The target is a bacterial BrnT family toxin: MDDGSFQWDGDKAARNVAVHGITFETARSVFRDPFALEWTDTREAYGEERYVILGMVENRLLYVVYTLRGEAIRIISARGAEPQERRRYHDDNA

The starting minibinder is: MKTVEISAKDAYVVWFPPLIYITVGGRVFVMEMSLEEALEKLREVWREVREKKANREQAIEVLLRILSEAEGGVIVDVETGEEYRLRVVRR

In silico complex, binder last:
Amino acid sequence: MDDGSFQWDGDKAARNVAVHGITFETARSVFRDPFALEWTDTREAYGEERYVILGMVENRLLYVVYTLRGEAIRIISARGAEPQERRRYHDDNA
Amino acid sequence: MKTVEISAKDAYVVWFPPLIYITVGGRVFVMEMSLEEALEKLREVWREVREKKANREQAIEVLLRILSEAEGGVIVDVETGEEYRLRVVRR
Repeated sequence: MDDGSFQWDGDKAARNVAVHGITFETARSVFRDPFALEWTDTREAYGEERYVILGMVENRLLYVVYTLRGEAIRIISARGAEPQERRRYHDDNA
Repeated sequence: MKTVEISAKDAYVVWFPPLIYITVGGRVFVMEMSLEEALEKLREVWREVREKKANREQAIEVLLRILSEAEGGVIVDVETGEEYRLRVVRR
């Protein structure tokens, strides 16, 4: 899927819904959270940089992995935050 | 160029890079910025909001100030096409 600012792999998006119940359409709204946390994803040795953004979308805290592809944000995965991640988000934003 | 004064109490900001919308009092303004620059500004916002332990209103004020310093602070009224310099005020 490619809407000019955001893109993603359709098969990965379908798997993400099947596994996590979260659409990438919803996940892209995480960039609207001024309280979001972001860091570089160091879990993969890479040909590309990946970033994690932890942010609130419609009263749900989401953990979204993305990379940059040319002039677009490519969403790679999105899931609900885990308890440790929720604590990090709220402790930093208290 | 005219100046428009915007208070964080009255404003709502929506990020749709390469477009950033500022809504205040039924008026909508837009600022254009490359995706790379928009992400840099968002990261500045996220960092400052956390450093200050900002509440919601303070976070919007940080957003507006960073935008006022970007692209010469120029925003466009989407209905009229007129350009304004963004000035952040407290009321």

All structures and effects here are computed rather than measured, by comparing predicted models of the complex.

What does W46Y do in the binder's first helix? The mutant is expected to be a weaker binder than its parent, the best design so far, and is dropped. Trp46 lies against the target's Phe31, Pro34, Ala36, Glu38 and Ile53, and hydrogen bonds to the backbone of Asp33. Tyrosine is also aromatic, but its smaller ring probably cannot cover that surface while making the same bond. The mutant cannot be placed reliably on the target, so its own contacts are unknown.

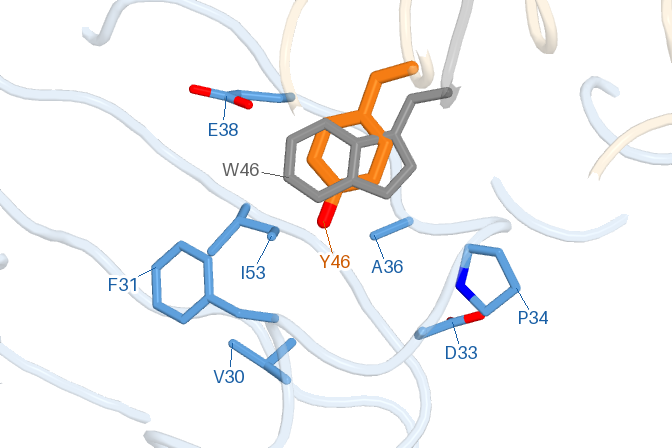
W46Y, with the old side chain gray, the new one orange and target residues, including Phe31, Asp33 and Ile53, blue. Each close-up shows one of several predicted models, with close polar atoms joined by dashes; a bond that most other predictions lack is treated as absent in the text.

How does glutamine fare at the same position? W46Q comes out far behind in the prediction. Its amide can donate a hydrogen bond, as tryptophan's ring does, but it offers no broad nonpolar face to the target's Phe31, Pro34 and Ile53. That loss may be why no convincing complex emerges.

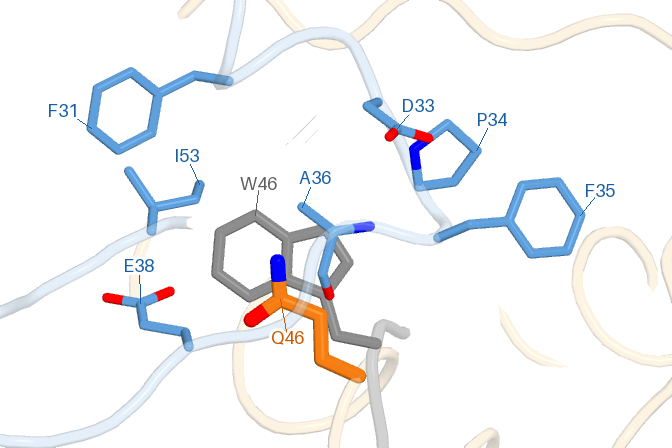
W46Q beside the target's Phe31, Pro34 and Ile53.

And what about arginine, in W46R? Predicted affinity falls steeply, and the binder's position is again uncertain. Arginine is long and could in principle pair with the target's Glu38, but a flexible, charged side chain seems a poor match for this largely nonpolar patch. The parent keeps Trp46.

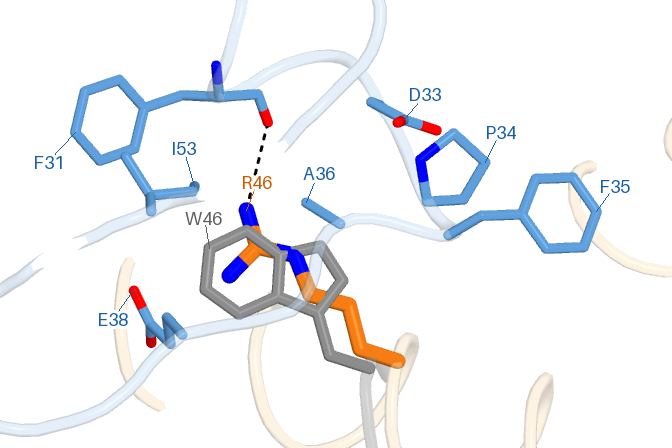
W46R with the target's Phe31, Asp33 and Glu38.

What happens with R43K/V45M, both in the first helix? The pair is predicted to be strongly deleterious and is discarded. In the parent, Arg43 forms a salt bridge with the target's Glu38 and a hydrogen bond with its Tyr66, while Val45 only grazes target Pro34. Lysine keeps the charge but lacks arginine's forked tip for reaching both partners, and methionine may crowd Pro34. With no dependable model of the mutant, and neither substitution tested alone, the cause stays open.

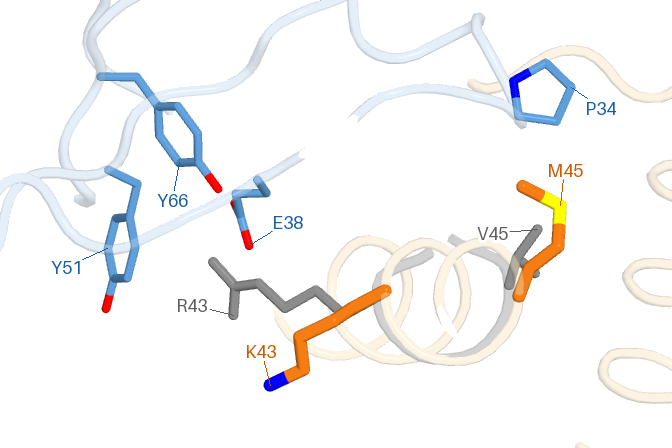
R43K/V45M overlaid on the parent's pose, near the target's Pro34, Glu38 and Tyr66.

How does L35N, earlier in that helix, compare? It is predicted to destabilize the complex greatly, leaving no clear binding mode, so Leu35 stays. The leucine rests on the target's Glu71, Ala72 and Ile73. Asparagine is similar in size, but burying its amide against Ile73 would likely cost hydrogen bonds to water without replacing them.

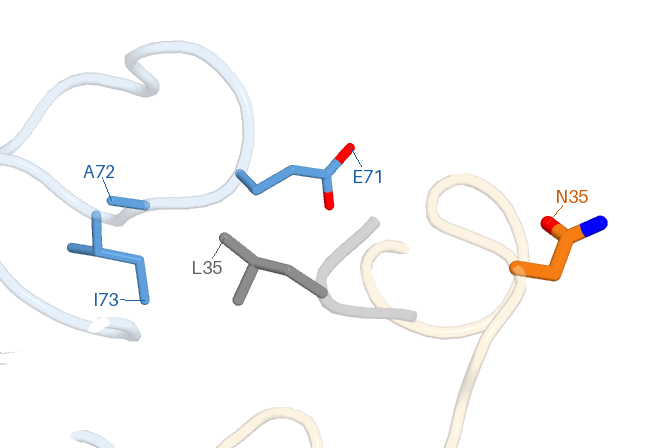
L35N overlaid on the parent's pose, beside the target's Glu71, Ala72 and Ile73.

What comes of F16I/A54G, in the binder's second strand and a loop? This mutant is expected to be a much weaker binder and is set aside. Phe16 has only marginal contact with target Arg32, as does Ala54 with target Phe35, and the mutant has no trustworthy placement. The contacts do not explain so large a loss, though either substitution might disturb the binder's own fold.

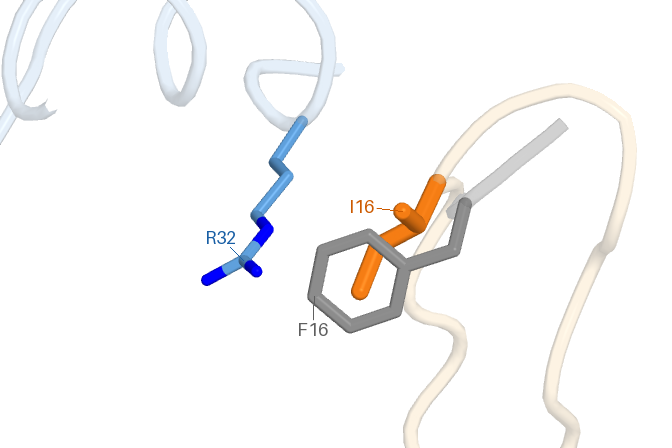
The F16I substitution next to the target's Arg32.

What is the effect of V14Q, on the same strand? Predicted affinity drops sharply, and the parent is retained. Val14 hardly reaches the target's Arg32, and the glutamine version cannot be docked with confidence, so contacts say little here. Valine's branched shape suits strands, and its role may be partly structural.

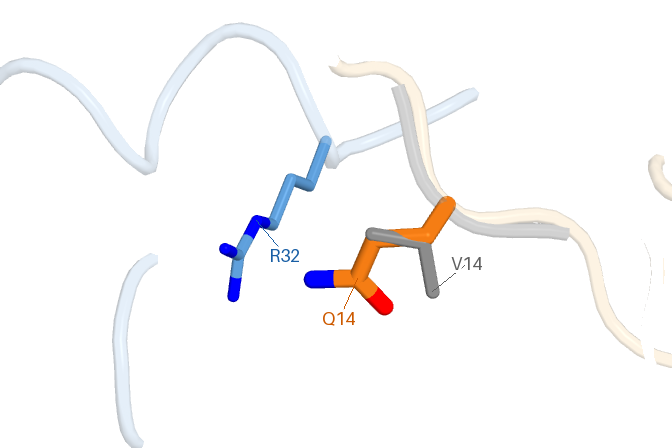
V14Q overlaid on the parent's pose, with the target's Arg32.

Where does R56W, in the second helix, leave the design? It is predicted to be neutral and is not adopted. Arg56 leans on the target's Phe35, and tryptophan keeps that contact while also reaching Pro34. Touching more of the target does not necessarily improve a design.

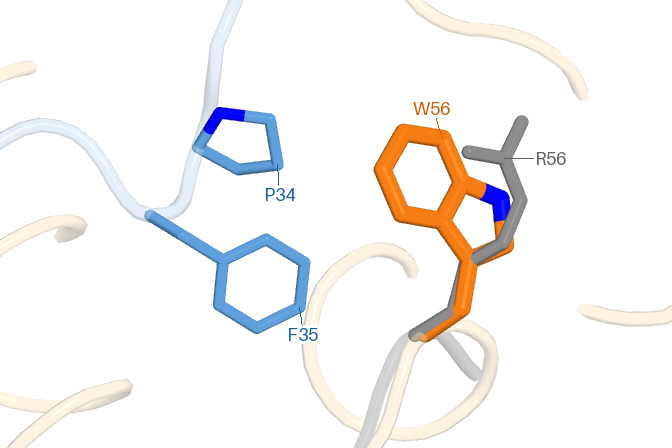
R56W beside the target's Pro34 and Phe35.

What follows from P17L/L35V, in a binder loop and the first helix? The mutant comes out ahead in the prediction and becomes the parent. Leu17 keeps the backbone hydrogen bond that proline made to target Ser5 and adds nonpolar contact with target Phe6. Val35 still meets the target's Ile73 but trades Glu71 and Ala72 for Ser5. Elsewhere, binder Arg43 loses its packing against target Glu38, though their salt bridge survives. The Phe6 contact is a plausible source of the gain, but this mutant alone cannot separate the substitutions.

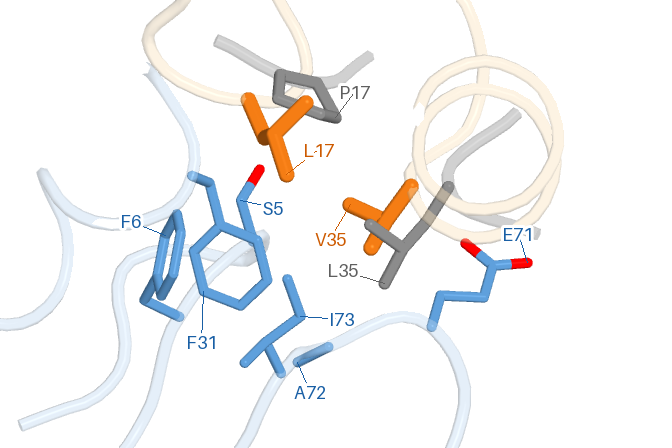
P17L/L35V with the target's Ser5, Phe6 and Ile73.

How does this parent respond to P18A/W46Q? The combination is predicted to be highly deleterious, gives no reliable complex and is dropped. Pro18, in the binder's loop, merely brushes target Ser5, whereas Trp46 still bonds to the target's Asp33 backbone and covers Pro34, Ala36, Glu38 and Ile53. Since W46Q alone was very costly earlier, it could account for the result, leaving the effect of P18A unknown.

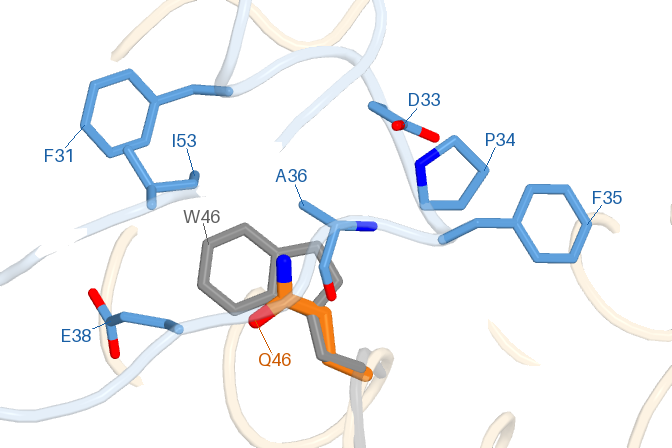
The W46Q substitution overlaid on the parent's pose, among the target's Asp33, Pro34 and Ile53.

What if V35L restores the original leucine? Predicted affinity is essentially unchanged, and Val35 remains. Leucine gives up target Ser5, regains Glu71 and Ala72 and keeps Ile73, while binder Arg50 gains a hydrogen bond to the backbone of target Tyr89. Because either residue serves at position 35, the earlier gain probably came from P17L.

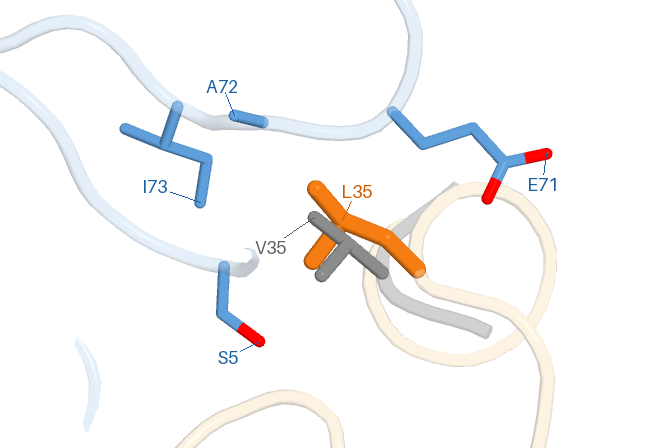
V35L near the target's Ser5, Glu71, Ala72 and Ile73.

What does R43G/W46A do in the first helix? It is predicted to destabilize the complex severely and is rejected. Glycine cannot make Arg43's links to the target's Glu38 and Tyr66, and it tends to loosen helices. Alanine would leave most of the surface beneath Trp46 uncovered. No credible bound arrangement appears, and the loss cannot be divided between the substitutions.

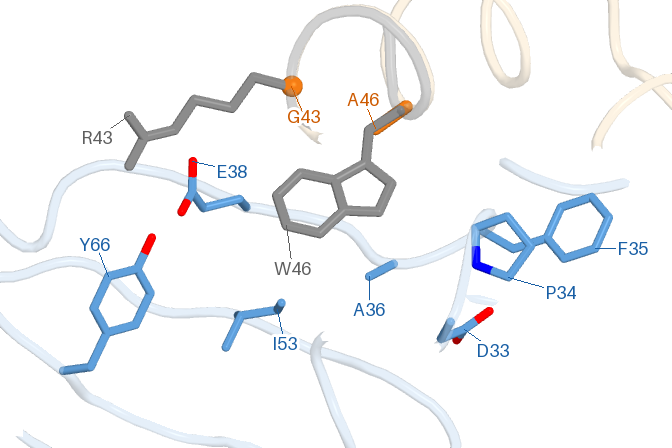
R43G/W46A overlaid on the parent's pose, with the target's Pro34, Glu38, Ile53 and Tyr66.

How does F16E play out on the second strand? Predicted affinity rises, and this mutant is the new parent. Phe16, which by now lies against the target's Arg32, gives way to a glutamate that forms a salt bridge with it. An opposite charge appears to suit that arginine better than an aromatic ring does. The binder's Trp46 also regains contact with target Phe31, and its Arg50 bonds to the backbone of target Tyr89, so some of the benefit may be indirect.

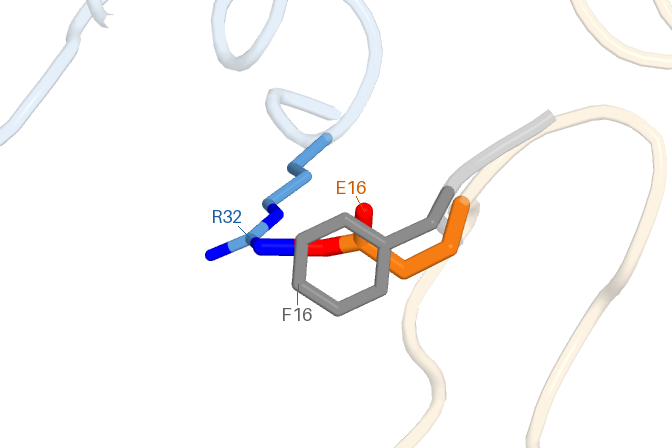
F16E beside the target's Arg32.

What does V35L do with Glu16 in place? It finishes about level with the parent in the prediction, so valine is kept. Leucine meets the target's Ala72 and Ile73, where valine meets Ser5 and Ile73. Taken with the asparagine result, this suggests that a nonpolar side chain against Ile73 matters more than its exact shape.

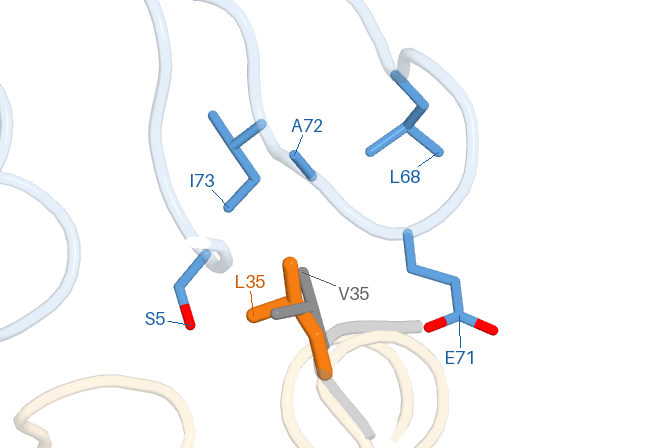
V35L with the target's Ser5, Ala72 and Ile73.

What about V45Y, in the first helix? The mutant falls far behind in the prediction and is not kept. Val45 only skims the target's Pro34, so lost contact hardly explains the result, and the tyrosine's position is unresolved. The ring may be too bulky for this site. That would fit the earlier mutant containing V45M, although Arg43 changed there too.

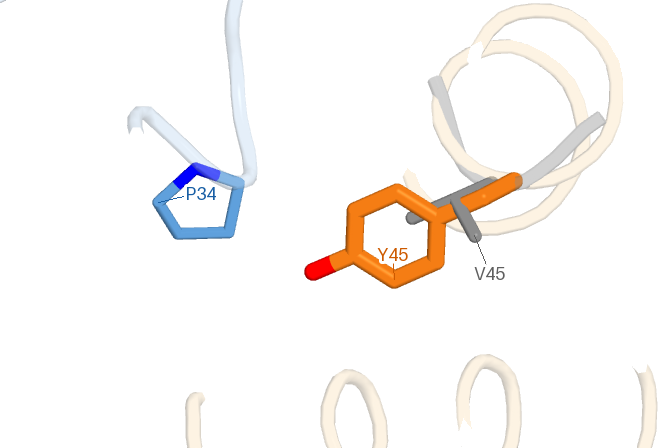
V45Y next to the target's Pro34.

How does L63Q fare in the second helix? It is predicted to be strongly beneficial and is carried forward. Leu63 scarcely reaches the target's Pro34, while Gln63 settles against it, and binder Val45 now does too. No hydrogen bond from the glutamine to the target appears, so the gain may reflect a closer fit of both helices around the proline.

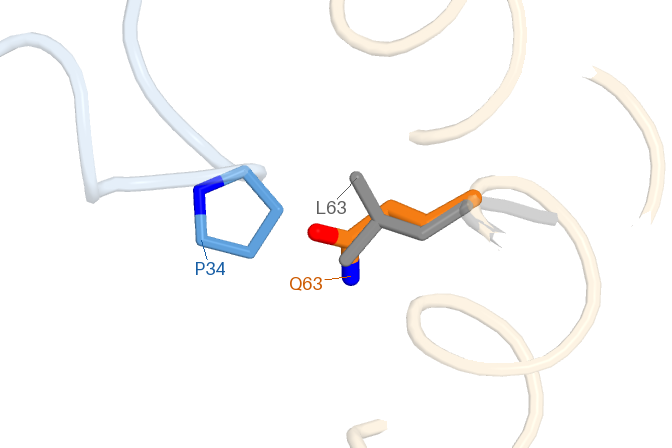
L63Q beside the target's Pro34.

The best design overall carries F16E/P17L/L35V/L63Q. Its interface is modelled with confidence, and it is expected to be a much stronger binder than the start. Its sequence is: MKTVEISAKDAYVVWELPLIYITVGGRVFVMEMSVEEALEKLREVWREVREKKANREQAIEVQLRILSEAEGGVIVDVETGEEYRLRVVRR

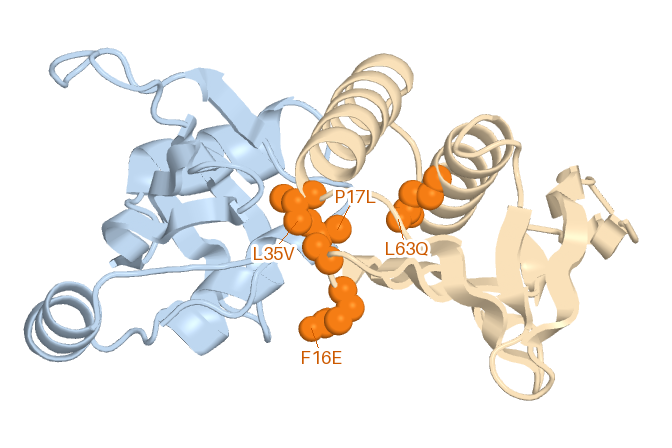
The final complex, with the target pale blue, the binder pale orange and side chains that differ from the start as orange spheres.

What, then, does this target want from a binder? The predictions favor a helix that lays nonpolar side chains across the target's Phe31, Pro34, Ile53 and Ile73. At its center is binder Trp46, combining a broad ring with a hydrogen bond to the backbone of target Asp33. Position 35 accepts valine or leucine. The binder's Leu39 and Leu42 cover target Phe31, and its Val49, Arg50 and Ala59 engage target Phe35, though none of these was varied.

Around that core, the models favor complementary charges, with binder Arg43 facing target Glu38 and binder Glu16 facing target Arg32. They also favor Gln63 against target Pro34, valine at position 14 and probably leucine at 17, although the leucine's contacts are not evident in the final model. They argue against replacing Trp46, putting a polar residue such as asparagine at 35 or glutamine at 14, and placing a bulky ring at 45.